# Antibody substitutions at a mixed polar and nonpolar site on a DUF1161 protein

This site on a DUF1161 domain-containing protein from Pseudomonadota mixes lysines, an aspartate and several amides with aliphatic side chains and exposed backbone. An antibody must cover the nonpolar groups while compensating the polar ones for the water they lose. All structures here are modeled, so every effect on binding is a prediction rather than a measurement.

Target sequence: MRKLLLVLIPCGAAFAGSLDMSTLACKNLKINSATTLSDIQNNCVIKKQETAKGLYEVEFVNDATKKEVTCSFPSNDPKALLNSCK

Starting antibody Fv: VH: QVQLQESGPGLVKPSETLSVTCTVSGGSISNSDVDWGWIRQPPGKGLEWIGSINYRGGTDYNPSLKSRVTISVDTSKNQFSLKLSSVTAADTAVYYCARFVFGDKGGGGDDPDDAILHWGQGTLVTVSS VL: DIQMTQSPSTLSASVGDSVTITCRASQSIVSRLAWYQQKPGKAPKLLIYKASNLQSGVPSRFSGSGSGTEFTLTISSLQPDDFATYYCQQLFTLPFTFGQGTKLEIK

Predicted complex (target, then binder):
């Protein structure tokens, strides 16, 4: 059970452009499905944080590209695990 | 031991471009764990973060200066540089180069994270007509 | 931009006193705050990183505390070398803003 949530990272969907999760990083933090909200808040340069449609969204700078990425979490609990990124 | 030293013209005329270069010794500018930054301080006033550049050439700029600022790196000389265009008297300041150090999340080693341990000595640039 | 507000702007104290300088962020920066000491004509010197971590070589009479929006730098048993200007800086979001400074003067 259940690596299926990891597959929910949008790969192969009919969307324009896909985020390359393999290079998504903040300093020494590689961002993946085990990443917590606290990890993002303590390691990444934050642009915006807000609750949207029942999810907690964090926009931050991907250090690999210096472009902004938005990741969602189930709540604002520091231990909440990464839901998805776009 | 990493050391940073600013150099450049100390006097710039209004409307021209201010240019400062930081020479890095005791370490490589191409370090993937480090951002290289610029901070300025007008005489008798506080500190202002200008911007930074990483080993891949990616930049982050203070939005208040973004239209006038360029930060660049020259790996062959182990240097990074600041250019600020269209200067006025308000740009008169001591300009510091800085090394933002990345480390392990739990600490360790001599290099703190989320801070500036290594500063250059600073160089005064005066904008005068 | 996150505004960093230091208080007091000027603080007069005597050798041997204990003093506290505060820094307030306009929104939460979790614990991503640094404290610096600066003497005239010199570059700032790092004292505290991530709110409470004492930088190597800094005397133990310096301590930092706080999280979220309220932070303090405490200097116990002031020494003559401690009279300087102190700055906080947030490293949570761009631009990485500094407080306006607190000048610690000898009484």
């Amino acid at each position: 059970m259940r690596k299926l949530l990891l597959v929910l990272i949008p790969c192969g969907a009919a969307f324009a452009g896909s985020l390359d999760m393999s290079t998504l990083a903040c300093k020494n933090l590689k961002i993946n499905s085990a990443t917590t909200l606290s990890d993002i808040q303590n390691n990444c340069v934050i642009k915006k944080q807000e609750t949207a449609k029942g999810l907690y969204e964090v926009e931050f700078v991907n250090d690999a590209t210096k472009k902004e990425v938005t990741c969602s979490f189930p709540s604002n609990d520091p231990k909440a695990l990464l839901n998805s990124c776009k | 031991q990493v050391q940073l030293q600013e150099s450049g013209p100390g006097l710039v005329k209004p409307s021209e471009t201010l240019s400062v270069t930081c020479t890095v010794s005791g370490g490589s500018i191409s370090n993937s764990d480090v951002d290289w930054g610029w901070i300025r301080q007008p005489p008798g006033k506080g500190l202002e973060w200008i911007g930074s550049i990483n080993y891949r050439g990616g930049t982050d700029y203070n939005p208040s200066l973004k239209s006038r600022v360029t930060i660049s790196v020259d790996t062959s000389k182990n240097q990074f540089s600041l250019k600020l265009s269209s200067v006025t008297a308000a740009d008169t300041a001591v300009y510091y180069c800085a090394r933002f150090v990345f480390g392990d999340k739990g600490g360790g080693g001599d290099d703190p994270d989320d801070a500036i341990l290594h500063w250059g000595q600073g160089t005064l640039v005066t904008v005068s007509s | 931009d996150i505004q960093m507000t230091q208080s007091p702007s000027t603080l007069s104290a005597s050798v041997g006193d204990s003093v506290t300088i505060t820094c307030r962020a306009s929104q939460s920066i979790v614990s991503r705050l640094a404290w610096y000491q600066q003497k005239p004509g010199k570059a700032p010197k790092l004292l505290i990183y991530k709110a409470s971590n004492l930088q190597s070589g800094v005397p133990s009479r310096f301590s930092g505390s706080g999280s979220g929006t309220e932070f303090t730098l405490t200097i116990s048993s002031l020494q003559p070398d401690d009279f300087a200007t102190y700055y906080c800086q947030q490293l949570f979001t761009l631009p990485f803003t500094f407080g306006q400074g607190t000048k610690l003067e000898i009484k």

Numbering runs sequentially along each chain, and antibody residues are marked VH or VL. At the start, VH Asp35 and Asp60 form salt bridges with target Lys66, and VH Phe102 rests against target Lys27. VL covers the target stretch from Gln41 to Ile46. Each mutant is built on, and compared with, the working design, the best one so far.

## CDR-L3 and the VH loops around the target lysines

With VL leucine 94 changed to threonine, predicted binding is about the same. This CDR-L3 position trades nonpolar contact with target Val45 for a hydrogen bond to target Lys47, and VH Asp60 moves its salt bridge from target Lys66 to Lys47. Gains and losses may cancel, and leucine stays.

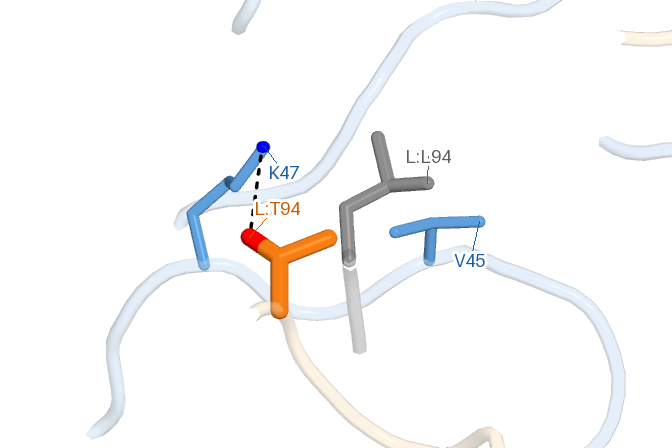
VL leucine 94 to threonine near target Val45 and Lys47, with the old side chain gray, the new one orange and target residues blue. The close-ups each come from a single predicted structure, whose polar contacts are dashed; the description keeps to bonds found in a majority of the models.

A mutant pairing VH aspartate 33 to asparagine with VH leucine 117 to alanine is predicted to bind more tightly. In CDR-H1, the aspartate only grazes target Asn28, whereas asparagine, whose amide can donate as well as accept, hydrogen-bonds to it. Position 117 in CDR-H3 has no persistent contact in either form, and VH Asp35 loses its bridge to target Lys66. The new bond may contribute, but the substitutions are not separated. Both enter the working design.

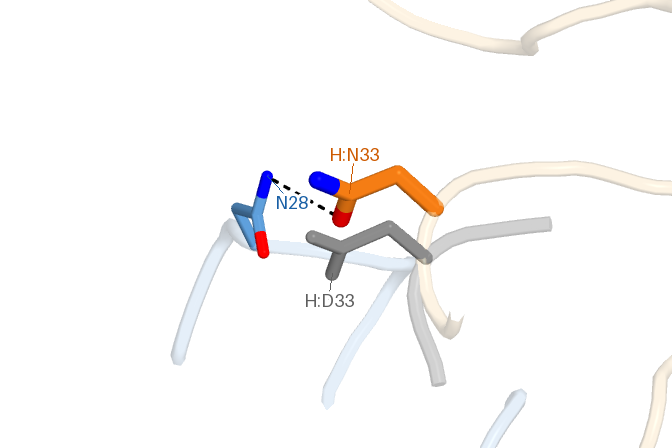
VH aspartate 33 to asparagine, beside target Asn28.

Changing VH glycine 58 to aspartate lowers computed binding. This CDR-H2 position now lies against target Lys66, which glycine scarcely reaches, but VH Asp60 loses its packing with that lysine and VL Phe96 leaves target Val45. The added side chain may unsettle the existing fit, and it is not kept.

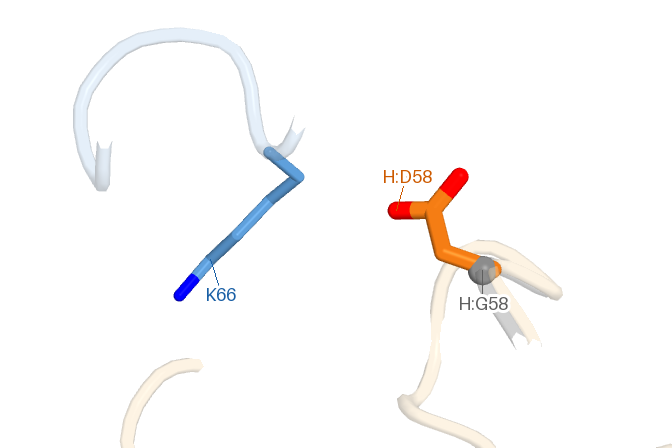
VH glycine 58 to aspartate near target Lys66, with the old binder superposed on the new pose.

The substitution of VH aspartate 35 to glutamate is expected to hurt. In the working design, this CDR-H1 aspartate pairs with target Lys27. The longer glutamate bridges both Lys27 and Lys66 but also approaches target Asp63, where repulsion may offset the extra salt bridge. Aspartate remains.

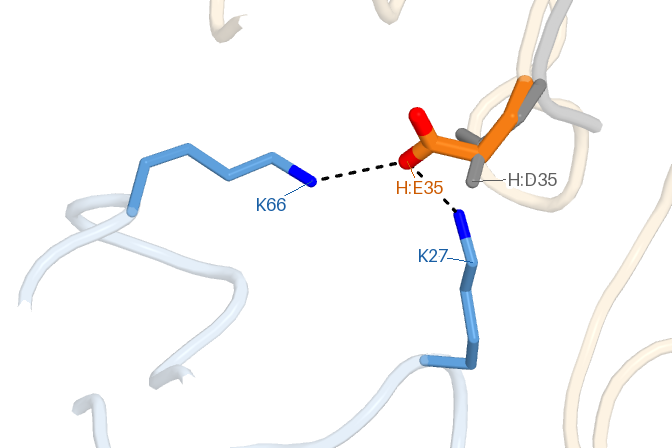
VH aspartate 35 to glutamate, with target Lys27 and Lys66.

When VH aspartate 60 to leucine is combined with VH aspartate 110 to phenylalanine, computed binding goes up. In CDR-H2, Leu60 gives up the salt bridge to target Lys66 but sits against both that lysine and target Val61, plausibly because lysine's long hydrocarbon stem suits a nonpolar partner. Position 110 in CDR-H3 makes no lasting contact before or after. The charges also rearrange: VH Asp35 switches from target Lys27 to Lys66, while VH Asp113 and Asp114 take up Lys27. Both substitutions are carried forward, their separate shares unknown.

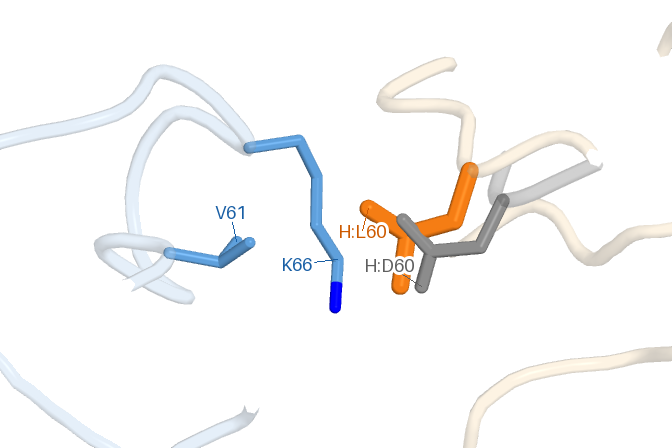
VH aspartate 60 to leucine, with target Val61 and Lys66.

## CDR-H3 and the VL contacts with the target backbone

VH phenylalanine 102 to leucine, together with VL threonine 93 to valine, makes predicted binding much weaker. The CDR-H3 side chain shifts from target Lys27 to Val45, and VH Asp113 and Asp114 lose their bridges to Lys27. Valine touches target Ile46 but lacks the hydroxyl with which threonine can bond to its backbone. Either loss could matter, despite a new backbone bond from VL Leu94 to Ile46. Neither substitution is kept.

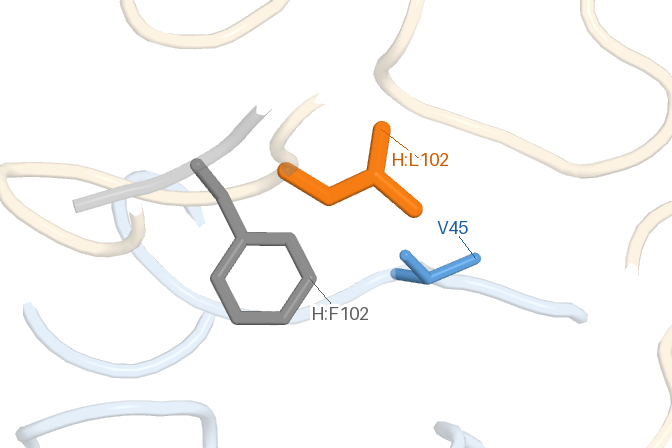
VH phenylalanine 102 to leucine near target Val45, with the old binder superposed on the new pose.

The mutant with VH aspartate 35 to threonine and VH aspartate 104 to glutamine is predicted to bind far more weakly and is set aside. Beforehand, Asp35 pairs with target Lys66, and Asp104 in CDR-H3 only brushes target Asn28. Removing the lysine's partner is a plausible cost, but the mutant cannot be placed reliably, so its contacts are unknown.

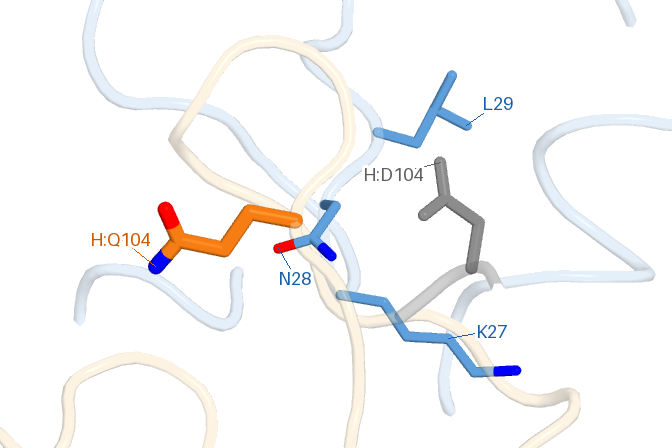
VH aspartate 104 to glutamine near target Lys27, Asn28 and Leu29, with the mutant superposed on the earlier pose.

With VL phenylalanine 92 to proline, computed binding falls sharply. The CDR-L3 phenylalanine lies against target Gln41 and Ile46 and shares a main-chain hydrogen bond with Ile46. Proline has no aromatic ring or backbone NH and restricts the loop, so it could disturb both interactions, although no dependable pose confirms this. Phenylalanine stays.

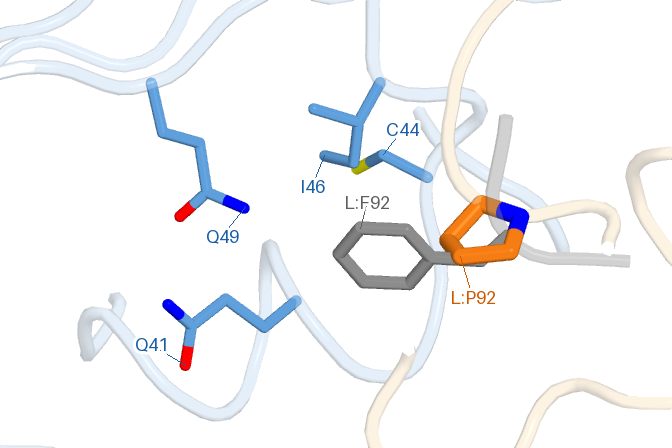
VL phenylalanine 92 to proline, with target Gln41, Cys44, Ile46 and Gln49.

Combining VL lysine 50 to asparagine with VL phenylalanine 92 to tryptophan is expected to hurt greatly. The first removes a CDR-L2 positive charge near target Lys27, and the second enlarges the ring that meets target Gln41 and Ile46. Tryptophan may fit poorly, but the pose is uncertain and neither substitution is isolated. Both are dropped.

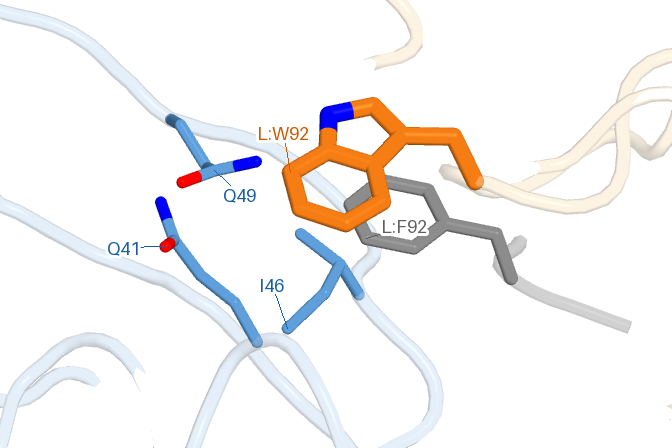
VL phenylalanine 92 to tryptophan, with target Gln41, Ile46 and Gln49.

For VH phenylalanine 102 to glutamate, predicted binding is weaker. The ring's contact with target Lys27 gives way to a salt bridge with target Lys66, but the carboxylate also presses against target Asp63. Repulsion and lost ring contact may together outweigh the bridge, and the working design is unchanged.

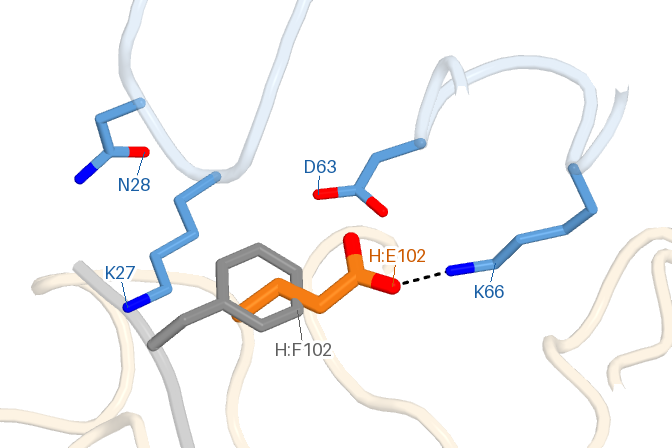
VH phenylalanine 102 to glutamate, with target Lys27, Asn28, Asp63 and Lys66.

VH asparagine 33 to phenylalanine plus VL phenylalanine 92 to asparagine sends computed binding far down, and neither is retained. In the working design, VH Asn33 now only skims target Asn28, whereas VL Phe92 engages target Gln41 and Ile46. No trustworthy pose emerges, as with the other replacements of Phe92, which suggests a need for that residue without clearing the VH substitution.

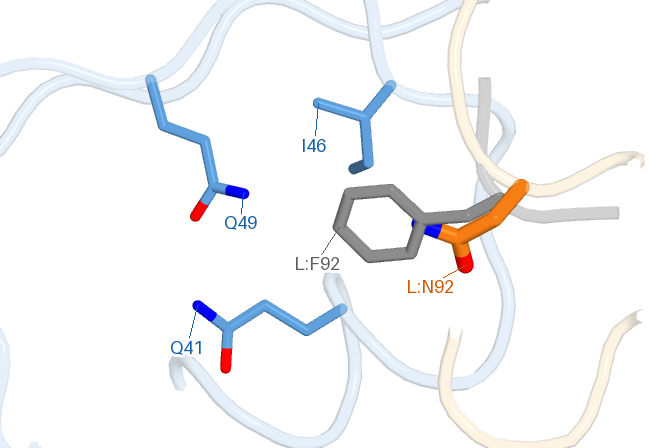
VL phenylalanine 92 to asparagine, with target Gln41, Ile46 and Gln49.

A mutant carrying VH aspartate 35 to glutamate and VL arginine 32 to asparagine is predicted to bind much more weakly. Although close to the like charge of target Lys27, the CDR-L1 arginine hydrogen-bonds to the backbone of target Gln41 and Cys44 and lies along Asn42 and Asn43. Asparagine is probably too short to do the same. However, the mutant's placement is unresolved, and Glu35 alone is unfavorable in an earlier background. Both are discarded.

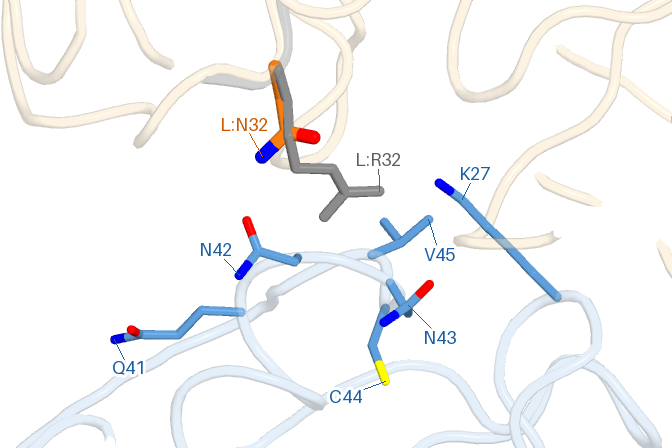
VL arginine 32 to asparagine near target Lys27 and Gln41 through Val45, with the mutant superposed on the earlier pose.

## The flanks of CDR-H3 and the surrounding loops

With VH aspartate 113 to glycine and VL lysine 50 to tyrosine, predicted binding is far weaker. Tyrosine removes a like charge near target Lys27 and hydrogen-bonds to target Asn42, while glycine forfeits the salt bridge to Lys27. That loss, a looser CDR-H3 or the tyrosine's bulk could be responsible. The pair is not adopted.

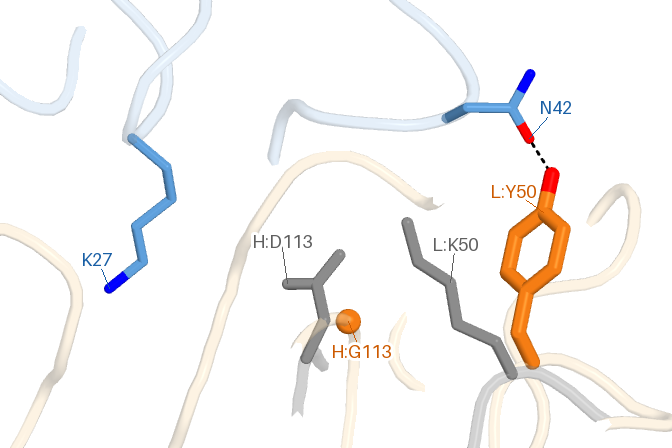
VL lysine 50 to tyrosine and VH aspartate 113 to glycine, with target Lys27 and Asn42.

Changing VH phenylalanine 100 to proline is expected to help. Neither residue holds a contact with the target, so the effect is probably indirect, perhaps through proline shaping CDR-H3. VH Pro112 settles against target Lys27 and Asn28, and VL Thr93 against target Ile46. VH Phe102 and Asp113 lose their interactions with Lys27, and the like charge of VL Lys50 is no longer close to it. Proline joins the working design.

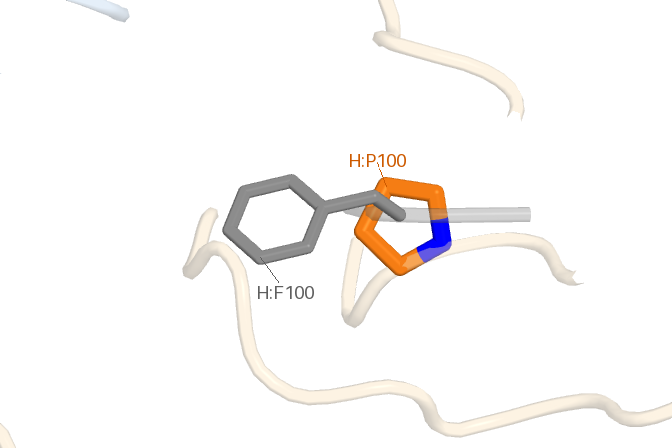
VH phenylalanine 100 to proline, with no target residue close enough to draw.

When VH glycine 58 to aspartate accompanies VH aspartate 113 to asparagine, computed binding drops steeply. Asp58 again meets target Lys66, position 113 loses its marginal contact with target Lys27, and VH Arg56 gains a hydrogen bond to the backbone of target Asp63. These contacts do not explain so large a drop, though its direction matches Asp58 alone. Neither substitution is kept.

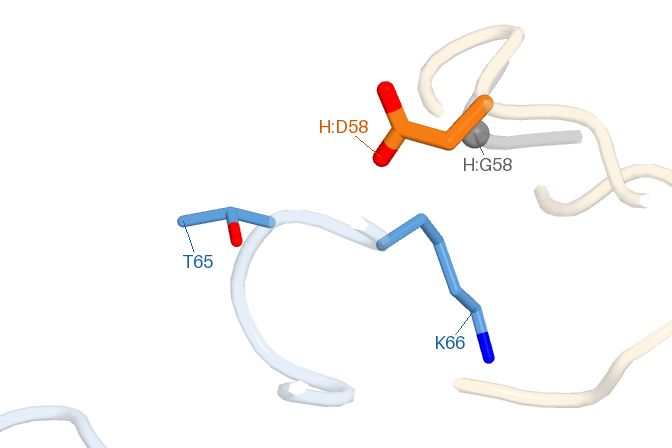
VH glycine 58 to aspartate, with target Thr65 and Lys66.

VL threonine 93 to asparagine with VL leucine 94 to isoleucine gives much weaker predicted binding. Asn93 keeps contact with target Ile46 and adds a hydrogen bond to its backbone, while Ile94 meets target Val45 as leucine does. The contacts leave this result unexplained, and the working design stands.

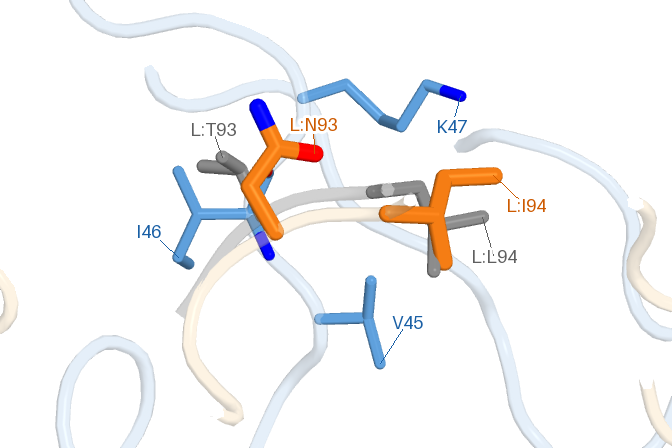
VL threonine 93 to asparagine and leucine 94 to isoleucine, with target Val45, Ile46 and Lys47.

## The whole interface

The best design carries VH Asn33, Leu60, Pro100, Phe110 and Ala117, with VL unchanged. It is predicted to bind far more tightly than the start, and its interface is modeled with confidence. VH Phe110 now touches target Asn28 and hydrogen-bonds to it through its own backbone.

Final sequence: VH: QVQLQESGPGLVKPSETLSVTCTVSGGSISNSNVDWGWIRQPPGKGLEWIGSINYRGGTLYNPSLKSRVTISVDTSKNQFSLKLSSVTAADTAVYYCARPVFGDKGGGGFDPDDAIAHWGQGTLVTVSS VL: DIQMTQSPSTLSASVGDSVTITCRASQSIVSRLAWYQQKPGKAPKLLIYKASNLQSGVPSRFSGSGSGTEFTLTISSLQPDDFATYYCQQLFTLPFTFGQGTKLEIK

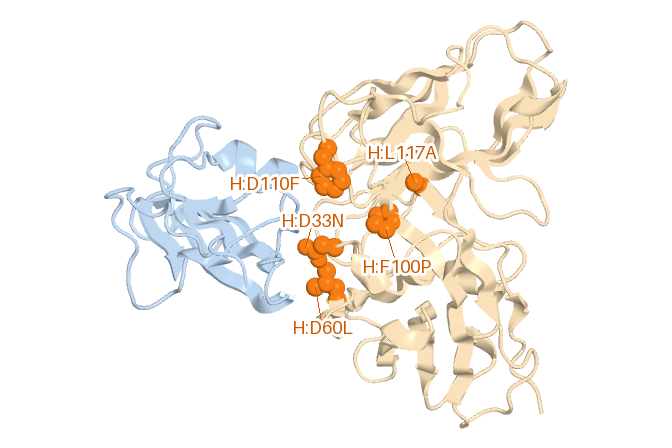
The final complex, with the target pale blue, the binder pale orange and side chains that differ from the start as orange spheres.

Along target Gln41 to Ile46, the predictions favor a long hydrogen-bond donor, arginine, at VL 32 and phenylalanine at VL 92. Nonpolar VL Val30 covers target Gln41, VL Leu94 and Phe96 cover Val45, and VL Thr93 meets Ile46. At target Lys66, they favor a short acid at VH 35 beside a nonpolar residue at VH 60 that also reaches target Val61. At target Lys27 and Asn28, they favor a CDR-H3 with proline at VH 100 that presents Phe110, Pro112 and acidic Asp114.

The predictions disfavor glutamates that approach target Asp63, aspartate at VH 58 and the tested replacements of VH Phe102 and VL Phe92, although several of these come only in pairs. An added salt bridge or hydrogen bond is not enough here to raise predicted binding, so each is best judged alongside the charges it approaches and the contacts it displaces.